The target was the DNA (cytosine-5-)-methyltransferase of Acidithiobacillus ferrivorans.

Target sequence: MPVPIIDLFAGPGGLGEGFASLKDHKLQPFFEIGLSIEKDAVAHRTLTLRAVFRRLHGTNDVKHYYRYIRGEIDEASFRGVPAVASAFEHATTEARCLELGKSDEASIDREIRAALKGQETWVLIGGPPCQAYSLAGR

Starting minibinder sequence: SRRISAREFLEKVIEVLAPFLSEDSVDELEDAVDRIDRDPDPQSVTIDDNGIFVEFYSGGDEPAVYIARTN

Folding the sequences together gives this model.
């Protein structure tokens, strides 16, 4: 199982992408982004599109992503491709648009722990240091 | 069901971060991997470099990493 990444201030997803692209000695993903959070809707759209690309990469359907980025097809046509629609469904569960520090902290803690899939080895990006202590059992 | 060793995990984290850190900071993190690998007691190693804060934590059973921007 790949090592989970939790990214609490993801922005457009650059650092999380660095982890997600790294392969082990068998050319399998070493890390996997389990949850990415961004409050800014513009940055969240980029974050979501990165997650879609990651699921399409290495498949024949990645050509639809390139056509969309080049402006050769519109968003509706892109999202209408079945493999792309499936990738967006996954991406919206991974990449979330919300603001940390609001009163719904117990719900976020539950989602973080679920994204860890019971693994004790993980990477936490962003958030207050006390979040890291809580996950480590301090 | 293959376990990832603490050394393998931390070396992979360094590989991702190295383009964003100074050579001195990368060396310090690599030295920390050696200490964590040899010492079963909980410990924590921190770097703050180029607006990036990194903490390697060996918290008991398994290592974990916390990363934050400081700018």

All structures here were predicted, and every verdict on binding was computed from them rather than measured.

## Round 1

Mutating binder lysine 12 to glutamate, valine 13 to tryptophan and glutamate 62 to histidine was predicted to be very harmful. In the first helix, Lys12 had rested against target Leu22, Phe30 and Phe31, and Val13 against target Phe19 and Phe31. Loop residue Glu62 had hydrogen-bonded to target Thr121. The variant could not be placed reliably, perhaps because tryptophan crowded the aromatic patch. The starting sequence remained the working design.

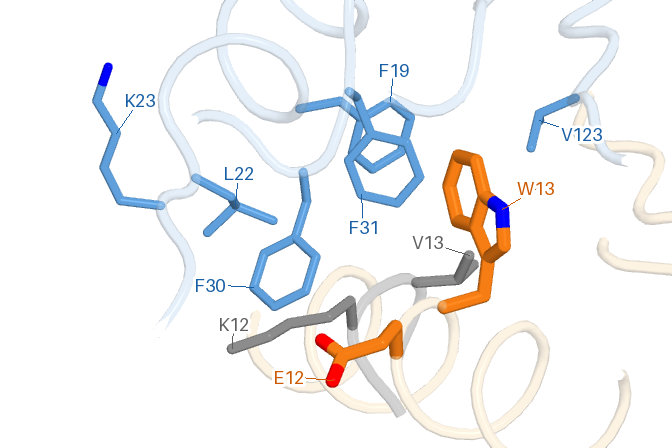
Valine 13 to tryptophan and lysine 12 to glutamate near target Phe19, Phe30 and Phe31, with old side chains gray, new ones orange and target residues blue. Only one of the repeated predictions is pictured each time, with dashes for its possible hydrogen bonds; the description keeps to bonds found in a majority of the models.

## Round 2

Leucine 17 to phenylalanine, glutamate 55 to leucine, valine 65 to threonine and isoleucine 67 to phenylalanine were together predicted to be severely harmful. Val65 and Ile67, in the binder's third strand, had made backbone hydrogen bonds along target Trp122, Leu124 and Gly126, while Leu17 and Ile67 touched target Phe19. No dependable complex emerged. Added bulk or polarity may have disturbed this strand pairing.

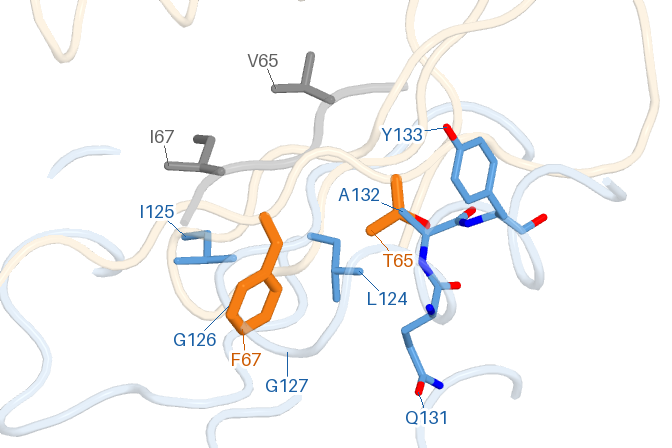
Isoleucine 67 to phenylalanine and valine 65 to threonine, overlaid on the earlier pose near target Leu124 and Ile125.

## Round 3

Great harm was predicted for tyrosine 57 to leucine, glutamate 62 to arginine, alanine 64 to threonine and valine 65 to lysine. Binder Tyr57, Ala64 and Val65 had contacted target Ala136, Trp122 and Val123, respectively. The binding mode became uncertain, possibly because charged lysine suited the nonpolar target valine poorly.

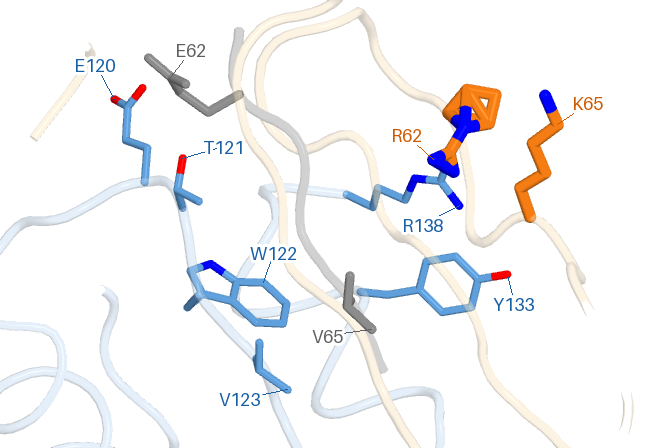
Valine 65 to lysine and glutamate 62 to arginine, overlaid on the earlier pose near target Glu120 and Val123.

## Round 4

Changing isoleucine 4 to valine, tyrosine 66 to phenylalanine and isoleucine 67 to valine was predicted to be very harmful. Ile4 had touched target Phe30, Ile67 had touched target Phe19 and Ile125, and Tyr66 had hydrogen-bonded to the backbone of target Gly127. Each mutation removed only a methyl or hydroxyl group, yet together they left no reliable pose.

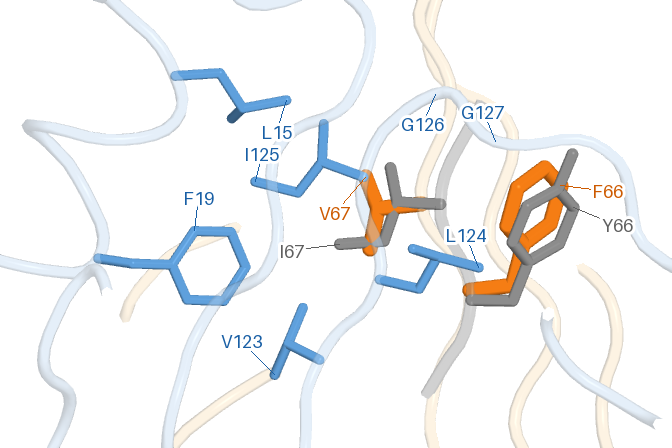
Tyrosine 66 to phenylalanine and isoleucine 67 to valine near target Phe19, Ile125 and Gly127.

## Round 5

Glutamate 8 to glutamine, glutamate 62 to aspartate and isoleucine 67 to valine were predicted to be harmful. Gln8 kept little of the old contact with target Phe30, and Asp62 lost the hydrogen bond to target Thr121. Val67 retained its backbone bonds but no longer reached target Phe19 or Ile125, suggesting that side-chain reach mattered alongside strand pairing.

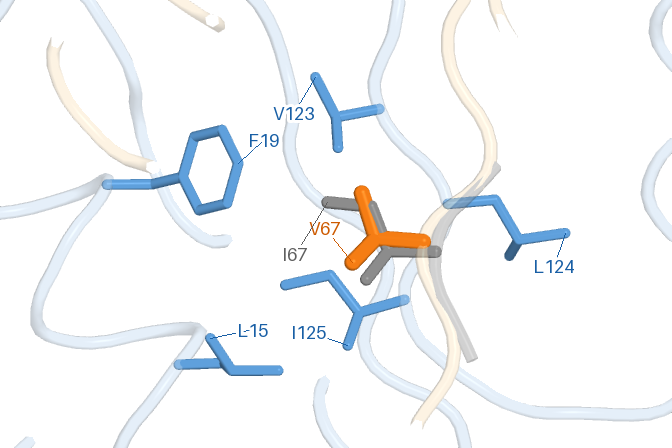
Isoleucine 67 to valine near target Phe19 and Ile125.

## Round 6

This round combined valine 16 to isoleucine, leucine 17 to lysine, tyrosine 57 to glutamine and isoleucine 67 to glutamate, and was predicted to be highly harmful. Binder Val16, Leu17 and Ile67 had all gathered around target Phe19. Burying charges beside that ring would probably be costly, which could explain why no convincing complex formed.

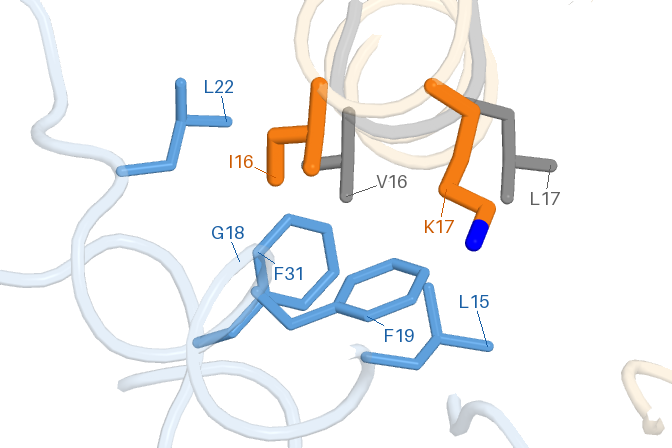
Valine 16 to isoleucine and leucine 17 to lysine, overlaid on the earlier pose near target Phe19 and Leu22.

## Round 7

Phenylalanine 9 to tyrosine, lysine 12 to glutamate and proline 63 to leucine came out as very harmful in the prediction. Helix residue Phe9 had nestled among target Val3, Phe31, Thr121 and Val123, whereas Pro63 only grazed the target. The variant's placement was unresolved. A hydroxyl in that largely nonpolar site, or the charge reversal shared with round 1, may have contributed.

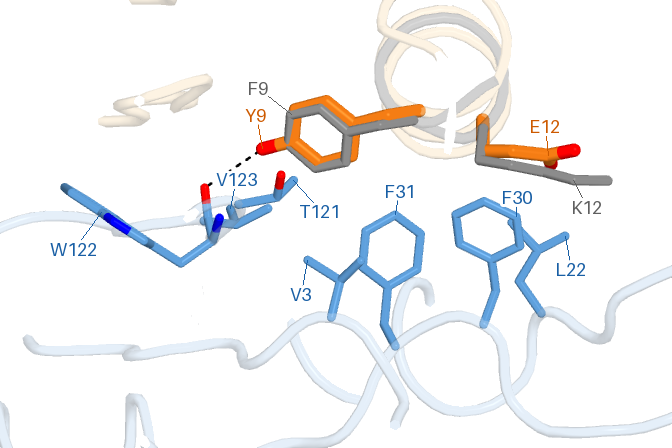
Phenylalanine 9 to tyrosine and lysine 12 to glutamate near target Phe30, Phe31 and Val123.

## Round 8

Harm was predicted from isoleucine 4 to tyrosine, phenylalanine 9 to leucine, phenylalanine 20 to methionine and glutamate 62 to glutamine. The binder shifted: Tyr4 reached target Val3, Met20 met target Leu15, and Arg3 formed a salt bridge with target Glu120. However, the smaller Leu9 lost target Val3 and Val123, and Gln62 disengaged. The gains apparently did not cover the losses.

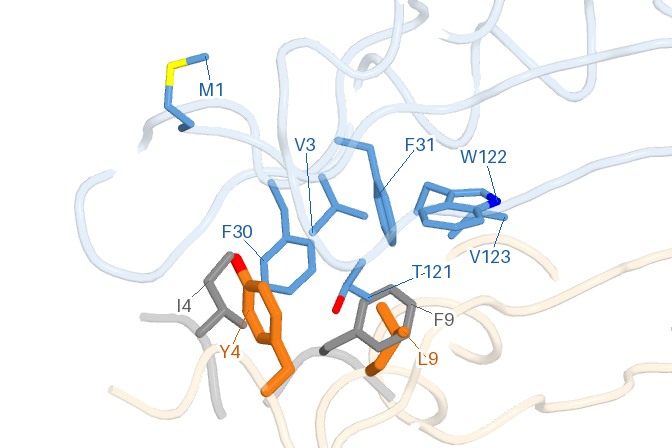
Phenylalanine 9 to leucine and isoleucine 4 to tyrosine near target Val3, Phe30 and Phe31.

## Round 9

Aspartate 61 to glutamate, alanine 64 to valine and valine 65 to lysine were predicted to be strongly harmful. Position 61 stayed out of contact, while positions 64 and 65 left the target strand. Binder Gln43 and Val45 paired with target Trp122 instead, in a shift that may have avoided burying the lysine.

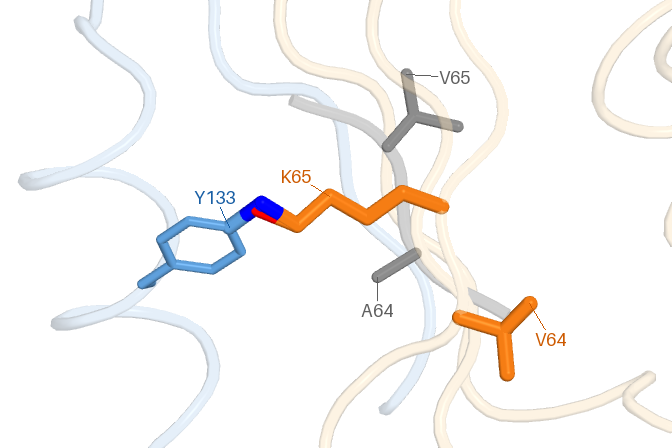
Valine 65 to lysine and alanine 64 to valine near target Tyr133, with the old binder overlaid on the new pose.

## Round 10

The prediction rated valine 13 to aspartate, phenylalanine 20 to methionine and alanine 64 to tyrosine as very harmful. Val13 had lain against target Phe19 and Phe31, and Ala64 against target Trp122. With no trustworthy pose the cause stayed open, although a carboxylate between phenylalanines was a plausible liability.

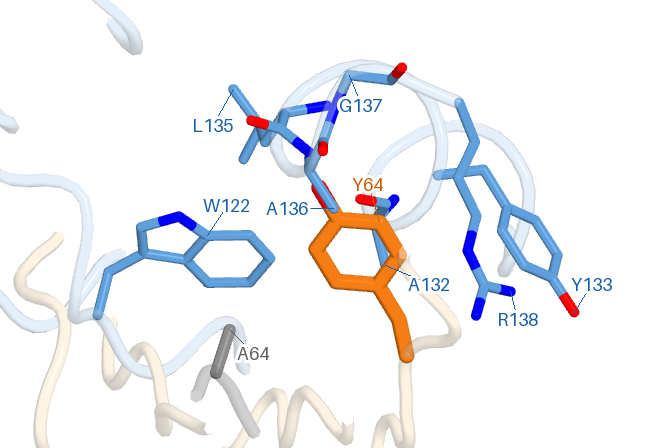
Alanine 64 to tyrosine, overlaid on the earlier pose near target Trp122 and Leu135.

## Round 11

Mutating glutamate 55 to tyrosine, tyrosine 57 to methionine and isoleucine 67 to glutamine was predicted to be severely harmful. In the second strand, Glu55 had brushed target Tyr133 and Tyr57 had leaned on target Ala136. The variant found no clear placement. Polar glutamine probably made a poor substitute for isoleucine against target Phe19.

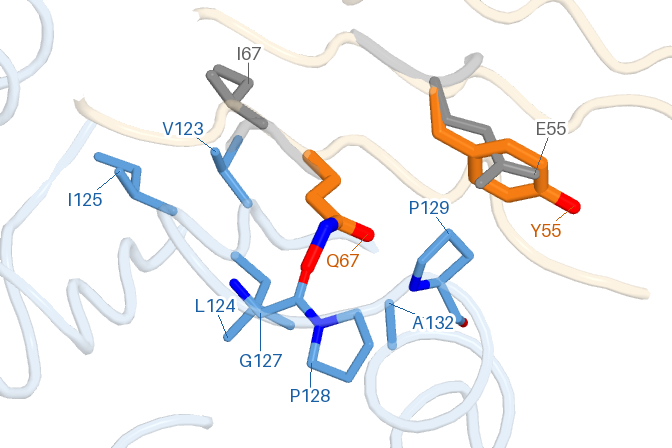
Isoleucine 67 to glutamine and glutamate 55 to tyrosine near target Ile125 and Ala132.

## Round 12

Glutamate 8 to valine, leucine 17 to tyrosine, tyrosine 57 to alanine and alanine 68 to proline made a set predicted to be very harmful. The first three had contacted target Phe30, Phe19 and Ala136, respectively, and Ala68 had skimmed target Gly126. The new contacts were too uncertain to explain the result, though proline, lacking a backbone amide hydrogen, often disrupts strands.

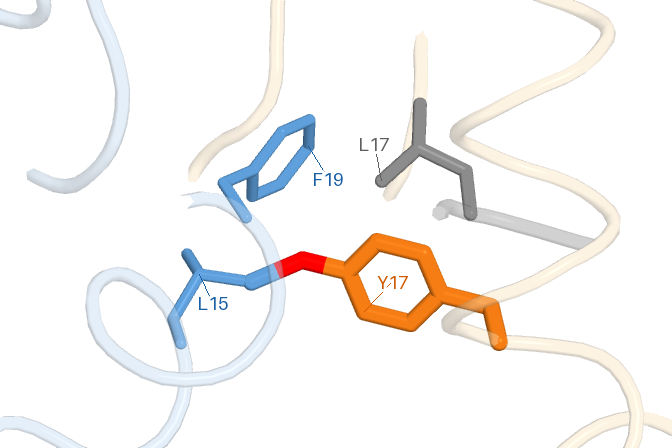
Leucine 17 to tyrosine near target Leu15 and Phe19.

## Round 13

Severe harm was predicted for arginine 2 to leucine, glutamate 8 to tyrosine, phenylalanine 9 to leucine and glutamate 62 to histidine. Position 2 remained unengaged and Tyr8 still touched target Phe30, but Leu9 kept only target Phe31 and His62 lost the bond to target Thr121. Binder Val13 also lost both aromatic partners, suggesting a loosened helix.

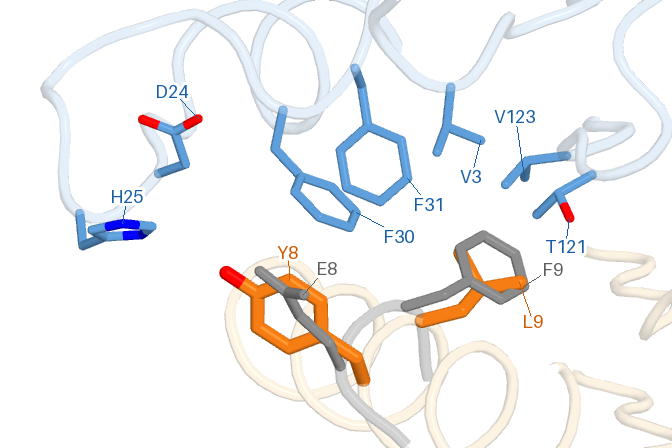
Phenylalanine 9 to leucine and glutamate 8 to tyrosine near target Phe30 and Phe31.

## Round 14

Isoleucine 4 to proline, tyrosine 57 to leucine, alanine 64 to valine and valine 65 to lysine were predicted to be harmful. Pro4 added contact with target Val3, but the other three positions disengaged. As in round 9, binder Gln43 took over pairing with target Trp122, again suggesting that Lys65 did not fit the original arrangement.

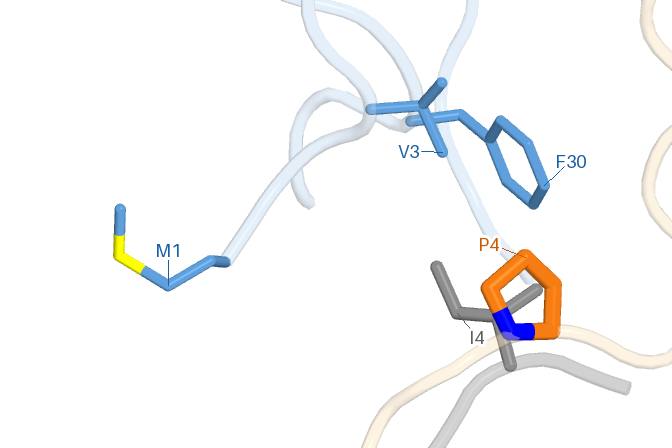
Isoleucine 4 to proline near target Val3 and Phe30.

## Round 15

Proline 42 to arginine, glutamine 43 to valine, aspartate 48 to isoleucine and glutamate 55 to arginine were predicted to be helpful, and all entered the working design. None of the new residues held a stable target contact. Binder Pro63 gained packing against target Thr121, while Glu62 lost its bond to that residue, Val13 lost target Phe31 and Ile67 lost target Ile125. These contacts did not explain the improvement.

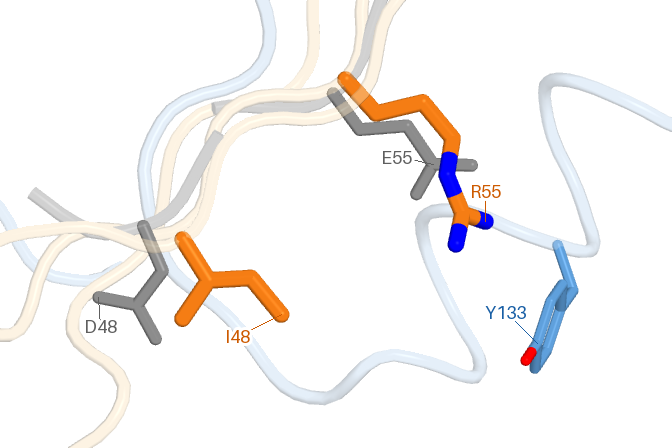
Glutamate 55 to arginine and aspartate 48 to isoleucine, shown with target Tyr133.

## Round 16

Adding aspartate 39 to glutamate, threonine 46 to isoleucine and alanine 64 to arginine was predicted to be helpful, and the working design took all three. Positions 39 and 46 made no lasting target contact. Arg64 kept alanine's packing against target Trp122 and added a hydrogen bond to the backbone of target Glu120. That may have outweighed Phe9 losing target Val3 and Tyr66 losing its bond to target Gly127, although the arginine was never tested alone.

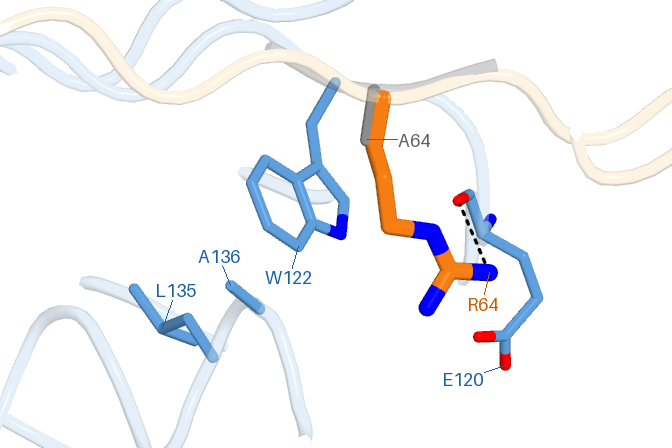
Alanine 64 to arginine near target Glu120 and Trp122.

## Round 17

Phenylalanine 9 to leucine, glutamate 62 to aspartate and tyrosine 66 to threonine were predicted to be very harmful. Phe9 had touched target Phe31, Thr121, Trp122 and Val123, but in the shifted pose Leu9 kept only the first. Asp62 sat near the like charge of target Glu120, and Thr66 lost most of tyrosine's packing against target Leu124 and Ala132. Removing both rings probably left the interface underfilled.

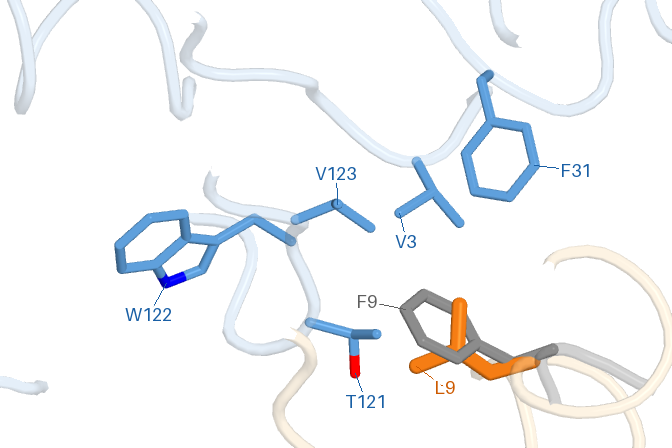
Phenylalanine 9 to leucine near target Phe31, Trp122 and Val123.

## What the predictions favored

The best design was that of round 16, which also carried the mutations of round 15: SRRISAREFLEKVIEVLAPFLSEDSVDELEDAVDRIDREPDRVSVIIIDNGIFVRFYSGGDEPRVYIARTN

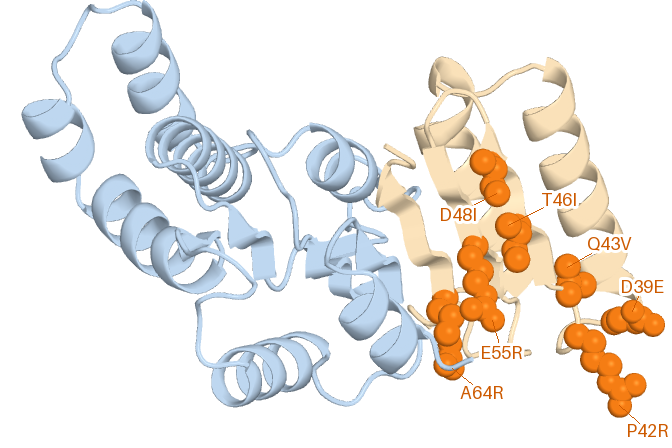
The final complex, with the target pale blue, the binder pale orange and side chains that differ from the start as orange spheres.

The predictions favored a binder strand paired with the backbone of target Trp122, Leu124 and Gly126. Along it, they preferred nonpolar Val65 against target Val123, aromatic Tyr66 against target Leu124 and Ala132, and Ile67 reaching target Phe19. Position 64 accommodated an arginine that could both pack and hydrogen-bond.

They also favored a helix covering target Phe19, Leu22, Phe30 and Phe31, using aromatic Phe9, the long chain of Lys12, and compact, nonpolar Val13 and Val16. Because mutations always came in groups, the individual lessons remained inferences. The changes to avoid appeared to be smaller side chains at binder positions 9, 66 and 67, glutamate at 12, large rings at 13, 17 and 67, and charged or polar groups at 13, 17, 65 and 67.